Interviewer: An isoleucine amid arginines and lysines marks this site on a bacterial dehydratase.

The target sequence, possibly one domain of the protein, is: MENYTIETIALDQSHDFQVKIYPAMVDAFTELSGDINPLHTSKTFAMEKGFHDRVVYGMLTASFYSTLIGVFLPGRNALLQELDTTFRKPVFIGDELTVHGRVIDINTRLSRIEVQASITNQIGQKVSKARIKAGIYAE

The starting minibinder, 74 residues long, is: GLEEIYALAQIAINTDDYDEADKAEKEIWAKLEEYKGSDYSEETLSLVRKIAIALDDENKEEARKLLRQLGFKV

This is the structural model for those sequences.
Amino acid sequence: MENYTIETIALDQSHDFQVKIYPAMVDAFTELSGDINPLHTSKTFAMEKGFHDRVVYGMLTASFYSTLIGVFLPGRNALLQELDTTFRKPVFIGDELTVHGRVIDINTRLSRIEVQASITNQIGQKVSKARIKAGIYAE
Amino acid sequence: GLEEIYALAQIAINTDDYDEADKAEKEIWAKLEEYKGSDYSEETLSLVRKIAIALDDENKEEARKLLRQLGFKV
Repeated sequence: MENYTIETIALDQSHDFQVKIYPAMVDAFTELSGDINPLHTSKTFAMEKGFHDRVVYGMLTASFYSTLIGVFLPGRNALLQELDTTFRKPVFIGDELTVHGRVIDINTRLSRIEVQASITNQIGQKVSKARIKAGIYAE
Repeated sequence: GLEEIYALAQIAINTDDYDEADKAEKEIWAKLEEYKGSDYSEETLSLVRKIAIALDDENKEEARKLLRQLGFKV
């Protein structure tokens, strides 16, 4: 877990990490969220809609932006304040996602950073993008 | 050079294809990294960076404004 402060965080500082999507993650997100929509829970239903498998929740993939902010960039003292995300492509079980973030603005007066982020799949397609505002609390 | 930034930005501004726009933006960020060891001023590098950010926001008007500040006719 990283521990950058408003003074140690740098403009254009970046971080990448990878996550593979397992069936258990999707099942856990159903339980956690209560979103029982058959698009996410029934392969048969998803196939009738033209997908090759049940579709992974957009919000499950968006949760990795929380990991990006709270664990890596800036890490421990972060408070995620705003997430603006767009889902571009469906995600499926077995996909290998790369989560990327770059610090694009630092406001030292407000103790706040802005992070430009994206998630790409194993064939290089951007499946979502985000603009994130996070506070960095003093220790 | 900066002509490459202009060409890439124009692709991103004018395309209807998100993948093409994303690729052009990525190339601008790569060029900016190359330029950090160059003779370009910090002001010039800051404008290139702001162009990339504006393109990511799909803010075409801001991207055009910044290109004009770099000296290009848009």

How do they meet?

Designer: Every structure and change in binding here is a computed prediction, with no measurement behind it. The binder's second and third helices lie against target strands carrying that isoleucine, Ile104, along with Arg102, Gln116, Lys129 and Arg131. Target loops add Arg88, Lys89 and Lys126. Each design is compared with the incumbent, the best so far.

Interviewer: What does K36R do? The binder's Lys36, in helix 2, only grazes target Asp12.

Designer: Predicted stability is about the same, so Lys36 stays. Arg36 forms a salt bridge with that aspartate, but the pairing apparently adds little.

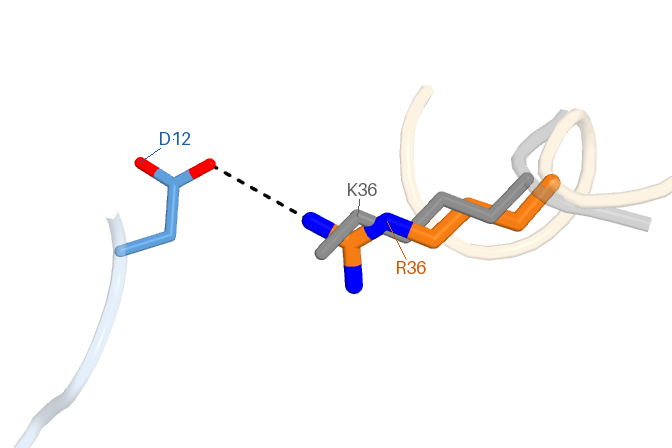
K36R beside target Asp12, with the old side chain gray, the new one orange and target residues blue. The close-ups each come from a single predicted structure, whose polar contacts are dashed; some don't hold up in repeat predictions, and the text doesn't count them.

Interviewer: And E33D? The binder's Glu33, on the same helix, has no lasting partner on the target.

Designer: It is predicted to stabilize the complex, and this design becomes the incumbent. Asp33 forms a salt bridge with target Arg102, probably because the shorter side chain positions its charge better. Binder Glu25 also gains a hydrogen bond to target Gln116, while binder Arg49 lets go of target Ile104.

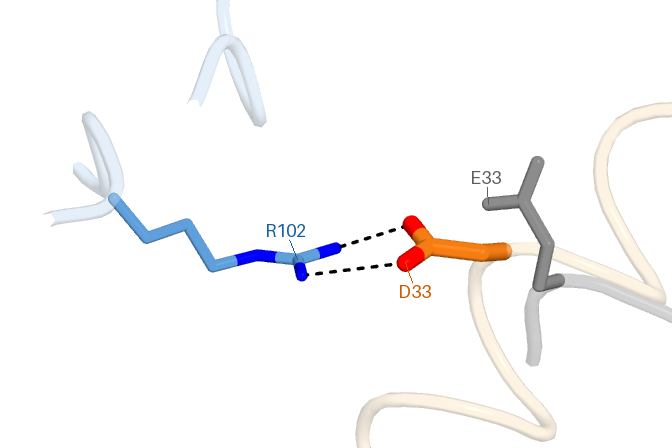
E33D beside target Arg102.

Interviewer: In helix 2, binder Glu25 now has that hydrogen bond and a salt bridge with target Lys126. What about E25V?

Designer: The substitution is predicted to destabilize the complex. Valine holds neither partner, and binder Asp56 loses its salt bridge with target Arg131. A short, nonpolar side chain seems poorly suited to this polar cluster.

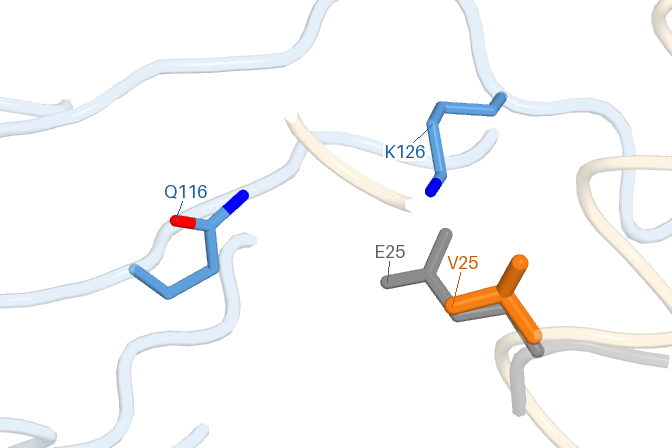
E25V with target Gln116 and Lys126.

Interviewer: How does L32E fare? Binder Leu32, in helix 2, brushes target Asp12 and Arg102.

Designer: The modelled complex is destabilized. Glu32 puts a negative charge near the target's Asp12, so repulsion is a likely cause. Binder Glu25 also loses its hydrogen bond, although binder Arg49 regains one to the backbone of target Ile104.

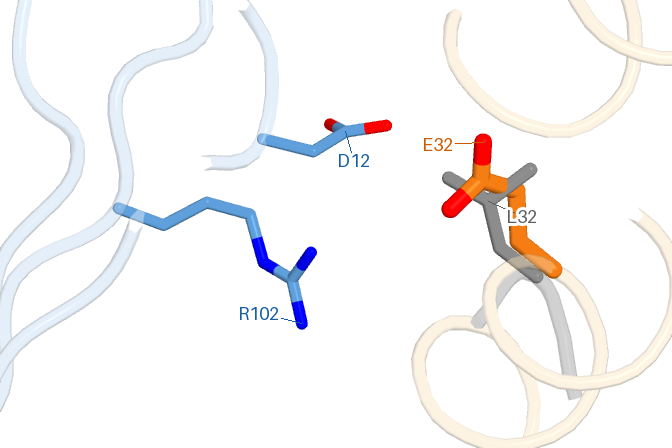
L32E with target Asp12 and Arg102.

Interviewer: Consider D19E+I53Y. Binder Asp19, in helix 2, pairs with target Lys89, and binder Ile53, in helix 3, rests against target Ile104.

Designer: Together they are predicted to destabilize the complex severely. No reliable binding arrangement emerges, so there are no new contacts to interpret. Tyrosine may be too bulky where the isoleucines meet, but neither substitution can be blamed separately.

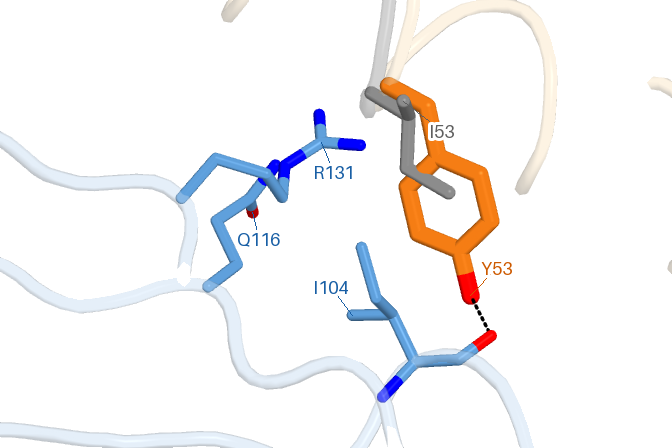
I53Y with target Ile104, Gln116 and Arg131.

Interviewer: What of D33E+E58S? Binder Asp33 pairs with target Arg102, while Glu58, in a binder loop, bridges target Arg88 and Lys129.

Designer: The prediction is strong destabilization, with the binder's placement left uncertain. Since D33E simply restores the starting residue, suspicion falls on losing Glu58 and its salt bridges, on top of surrendering the earlier gain.

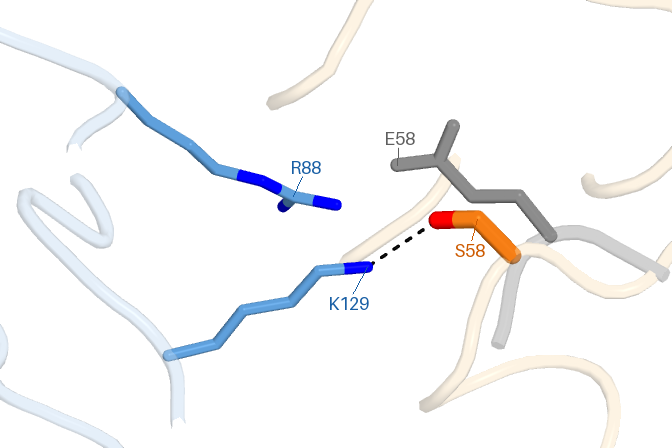
E58S with target Arg88 and Lys129.

Interviewer: K26A shortens a lysine in binder helix 2 that makes no consistent contact with the target. What happens?

Designer: It is predicted to stabilize the complex, so the incumbent now carries E33D+K26A. Alanine has no regular partner either, so contacts don't explain the gain. Removing a positive charge near a basic surface could help, as could alanine's preference for helices.

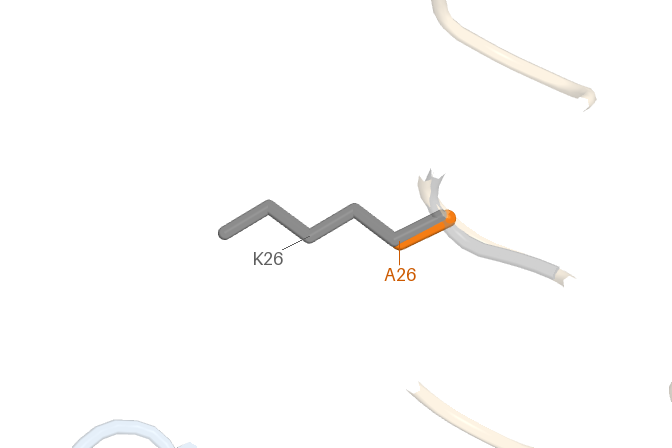
K26A, with no target residue near enough to be drawn.

Interviewer: Binder Asp22, in helix 2, forms salt bridges with target Arg88 and Lys126 and leans on that lysine. What does D22S do?

Designer: Computed stability hardly moves, and the incumbent stands. Serine gives up both bridges but still lies against the lysine. Binder Tyr18 now touches it too, and binder Trp29 gains a backbone hydrogen bond with target Arg102, which may compensate.

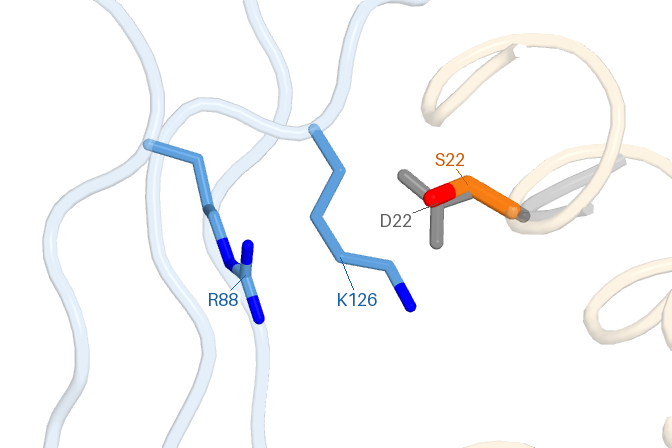
D22S with target Arg88 and Lys126.

Interviewer: And E25Q, at the binder glutamate that links target Gln116 and Lys126?

Designer: That is predicted to destabilize the complex greatly. Glutamine only skims the lysine, and the bridge between binder Asp56 and target Arg131 disappears. Because glutamine is nearly the size of glutamate, the missing charge is the likely cause.

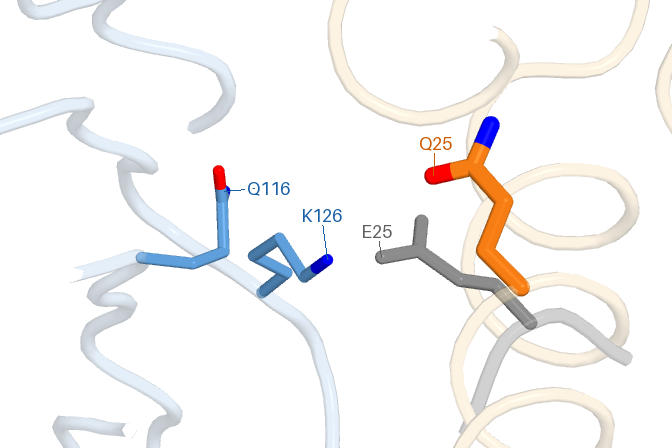
E25Q with target Gln116 and Lys126.

Interviewer: Binder Asp56, in helix 3, sits against target Gln116 and hydrogen-bonds to it. It also bridges target Lys126 and Arg131 and has a backbone hydrogen bond with target Lys129. How does D56E compare?

Designer: It leaves predicted stability essentially unchanged and is not kept. Glu56 retains the packing and backbone bond, and its salt bridges now go to target Lys126 and Lys129. Binder Glu25 loses both its contacts. The longer acid appears to trade one workable network for another.

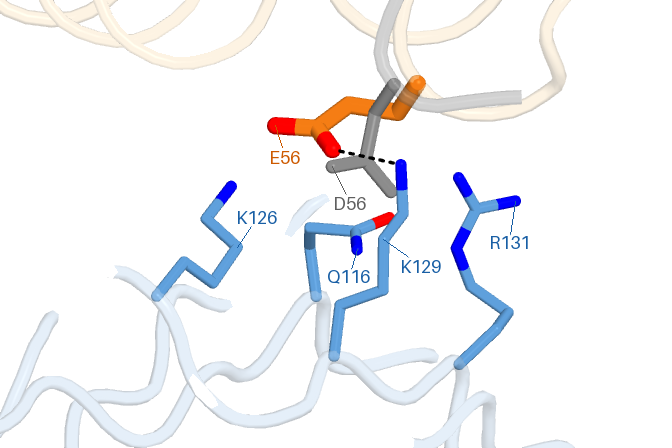
D56E among target Gln116, Lys126, Lys129 and Arg131.

Interviewer: What about D33K, where the binder's aspartate pairs with target Arg102?

Designer: A large destabilization is predicted. Lysine finds no stable partner, plausibly because the arginine repels it. Binder Glu25 also loses its contacts, and binder Trp29 comes off target Ile104. A new bridge from binder Asp56 to target Lys129 apparently cannot make up for that.

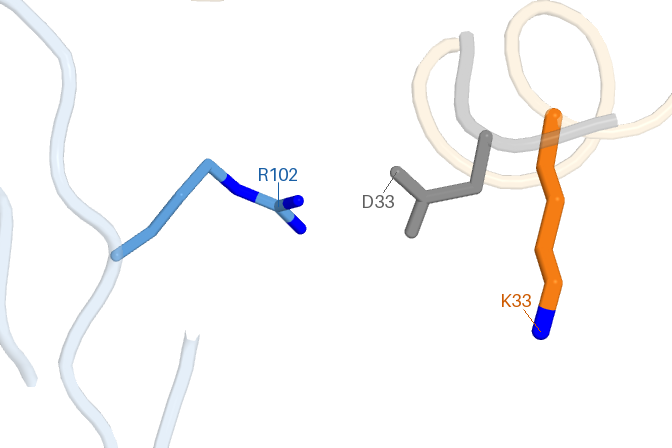
D33K beside target Arg102.

Interviewer: D22L returns to the binder aspartate that bridges target Arg88 and Lys126. What follows?

Designer: Leucine is predicted to destabilize the complex. It still touches the lysine, but binder Glu25 loses its bridge to that residue, while binder Asp56 gains one to target Lys129. Serine is tolerated without a charge, so the trouble is probably leucine's greasy bulk among charged neighbours.

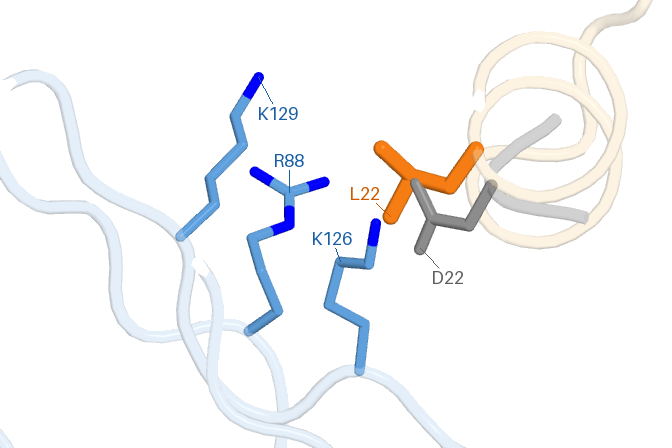
D22L with target Arg88, Lys126 and Lys129.

Interviewer: And D56G, at the binder aspartate that reaches target Gln116, Lys126, Lys129 and Arg131?

Designer: The complex is expected to be destabilized. Of those contacts, only the backbone bond with target Lys129 survives. Binder Glu25 loses its hydrogen bond, and binder Lys36 approaches the like charge of target Arg102. The position seems to need a side chain, and glycine may also loosen the helix.

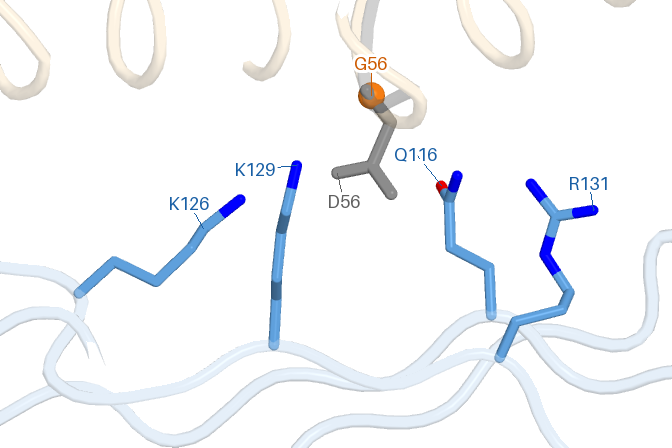
D56G among target Gln116, Lys126, Lys129 and Arg131.

Interviewer: How about E25N, replacing the binder glutamate held by target Gln116 and Lys126?

Designer: It sharply destabilizes the modelled complex. Asparagine keeps no regular contact, binder Trp29 leaves target Ile104, and binder Asp56 loses its bridge to target Arg131. Polarity without glutamate's charge and reach appears insufficient.

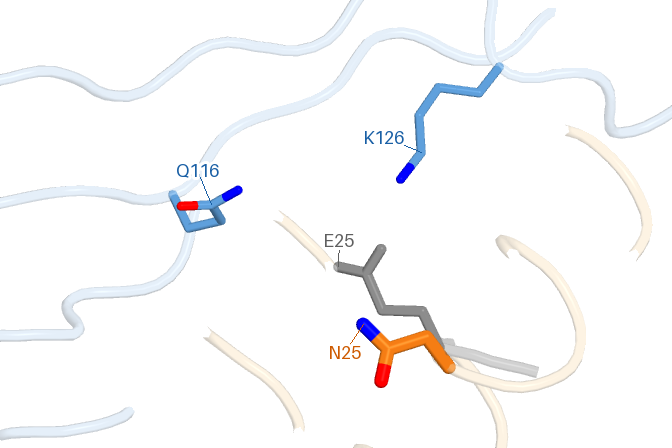
E25N with target Gln116 and Lys126.

Interviewer: E25T replaces the same glutamate, with the same target partners. What is the result?

Designer: Threonine is predicted to destabilize the complex heavily. It fails to engage the target, binder Asp56 again loses its bridge to target Arg131, and binder Lys36 nears target Arg102. This fits a need for the carboxylate, though the contacts don't settle why valine costs less.

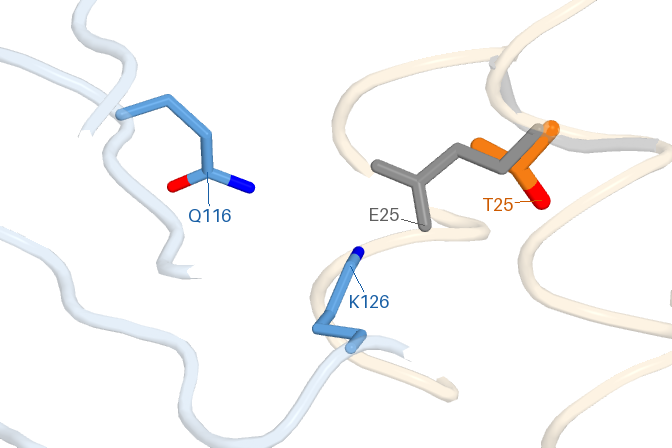
E25T with target Gln116 and Lys126.

Interviewer: Binder Trp29, in helix 2, lies across target Arg102, Ile104 and Gln116. What does W29K do?

Designer: The computed effect is a major destabilization. Lysine hydrogen-bonds to the glutamine, but the packing is gone, as is binder Glu25's bond to that residue. A thin, positive chain presumably cannot replace a broad ring covering an isoleucine and an arginine.

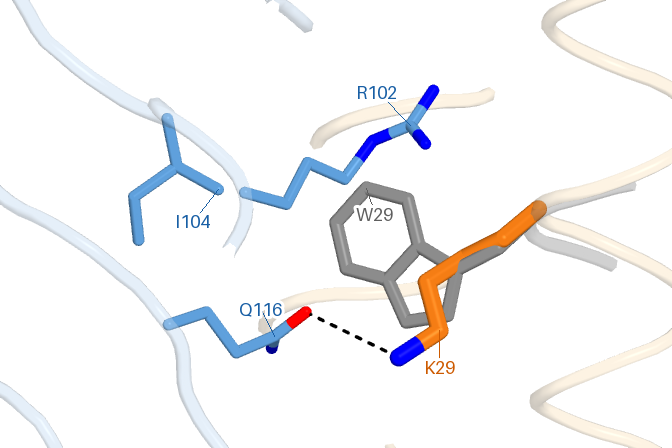
W29K with target Arg102, Ile104 and Gln116.

Interviewer: Take E25K+L32E. Binder Glu25 engages target Gln116 and Lys126, and binder Leu32 lightly touches target Asp12 and Arg102.

Designer: The pair is predicted to destabilize the complex drastically, and the binder has no dependable position. L32E is unfavorable alone, and a lysine facing target Lys126 probably adds repulsion, though E25K is not seen separately.

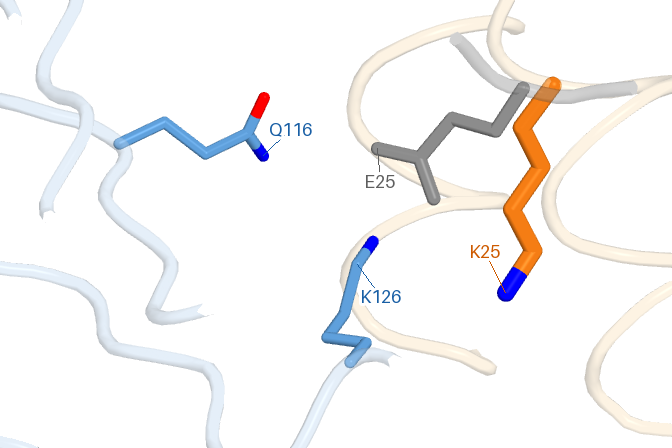
E25K with target Gln116 and Lys126.

Interviewer: What about Y35F+D56N? Binder Tyr35, in helix 2, has no persistent target contact, while binder Asp56 engages target Gln116, Lys126, Lys129 and Arg131.

Designer: This pair is predicted to stabilize the complex and joins the incumbent. Phe35 has no settled target partner. Asn56 keeps the packing against target Gln116 and the backbone bond with target Lys129, and exchanges its salt bridges for a hydrogen bond to target Arg131. Charge seems dispensable here, but neither substitution can take the credit alone.

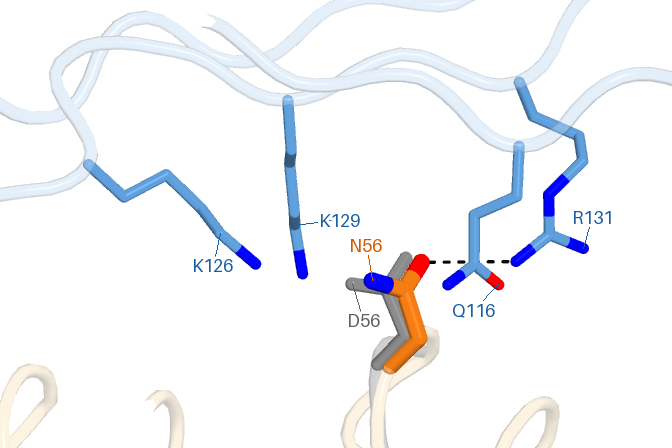
D56N among target Gln116, Lys126, Lys129 and Arg131.

Interviewer: Which design is best overall?

Designer: The one carrying K26A+E33D+Y35F+D56N. Its complex is predicted to be far more stable than the starting one, and its interface is modelled with confidence.

Its sequence is: GLEEIYALAQIAINTDDYDEADKAEAEIWAKLDEFKGSDYSEETLSLVRKIAIALNDENKEEARKLLRQLGFKV

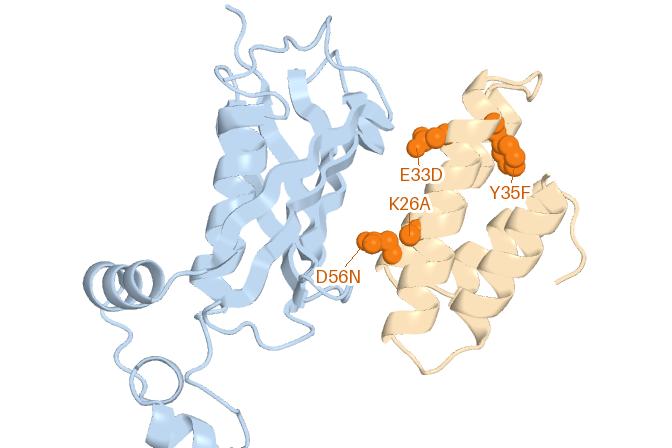
The whole final complex, with the target pale blue, the binder pale orange and side chains that differ from the start as orange spheres.

Interviewer: So what does this target want from a binder?

Designer: The predictions favor a small hydrophobic patch surrounded by well-placed acids. Binder Trp29 and Ile53 cover target Ile104, with the clearer evidence for the large aromatic at 29. They favor glutamate at binder position 25, facing target Gln116, and the shorter aspartate at 33, facing target Arg102.

Binder position 56 suits a polar side chain that lies against target Gln116, charged or not. The binder's Glu58 looks worth keeping, while its position 22 accepts aspartate or serine, and 26 does better with alanine than lysine. Binder Asp19, Arg49 and Asp57 supply further salt bridges whose individual value is unknown.

On the binder, the predictions argue against lysine at 29 or 33, an acid at 32, leucine at 22, glycine at 56, and giving up the glutamate at 25.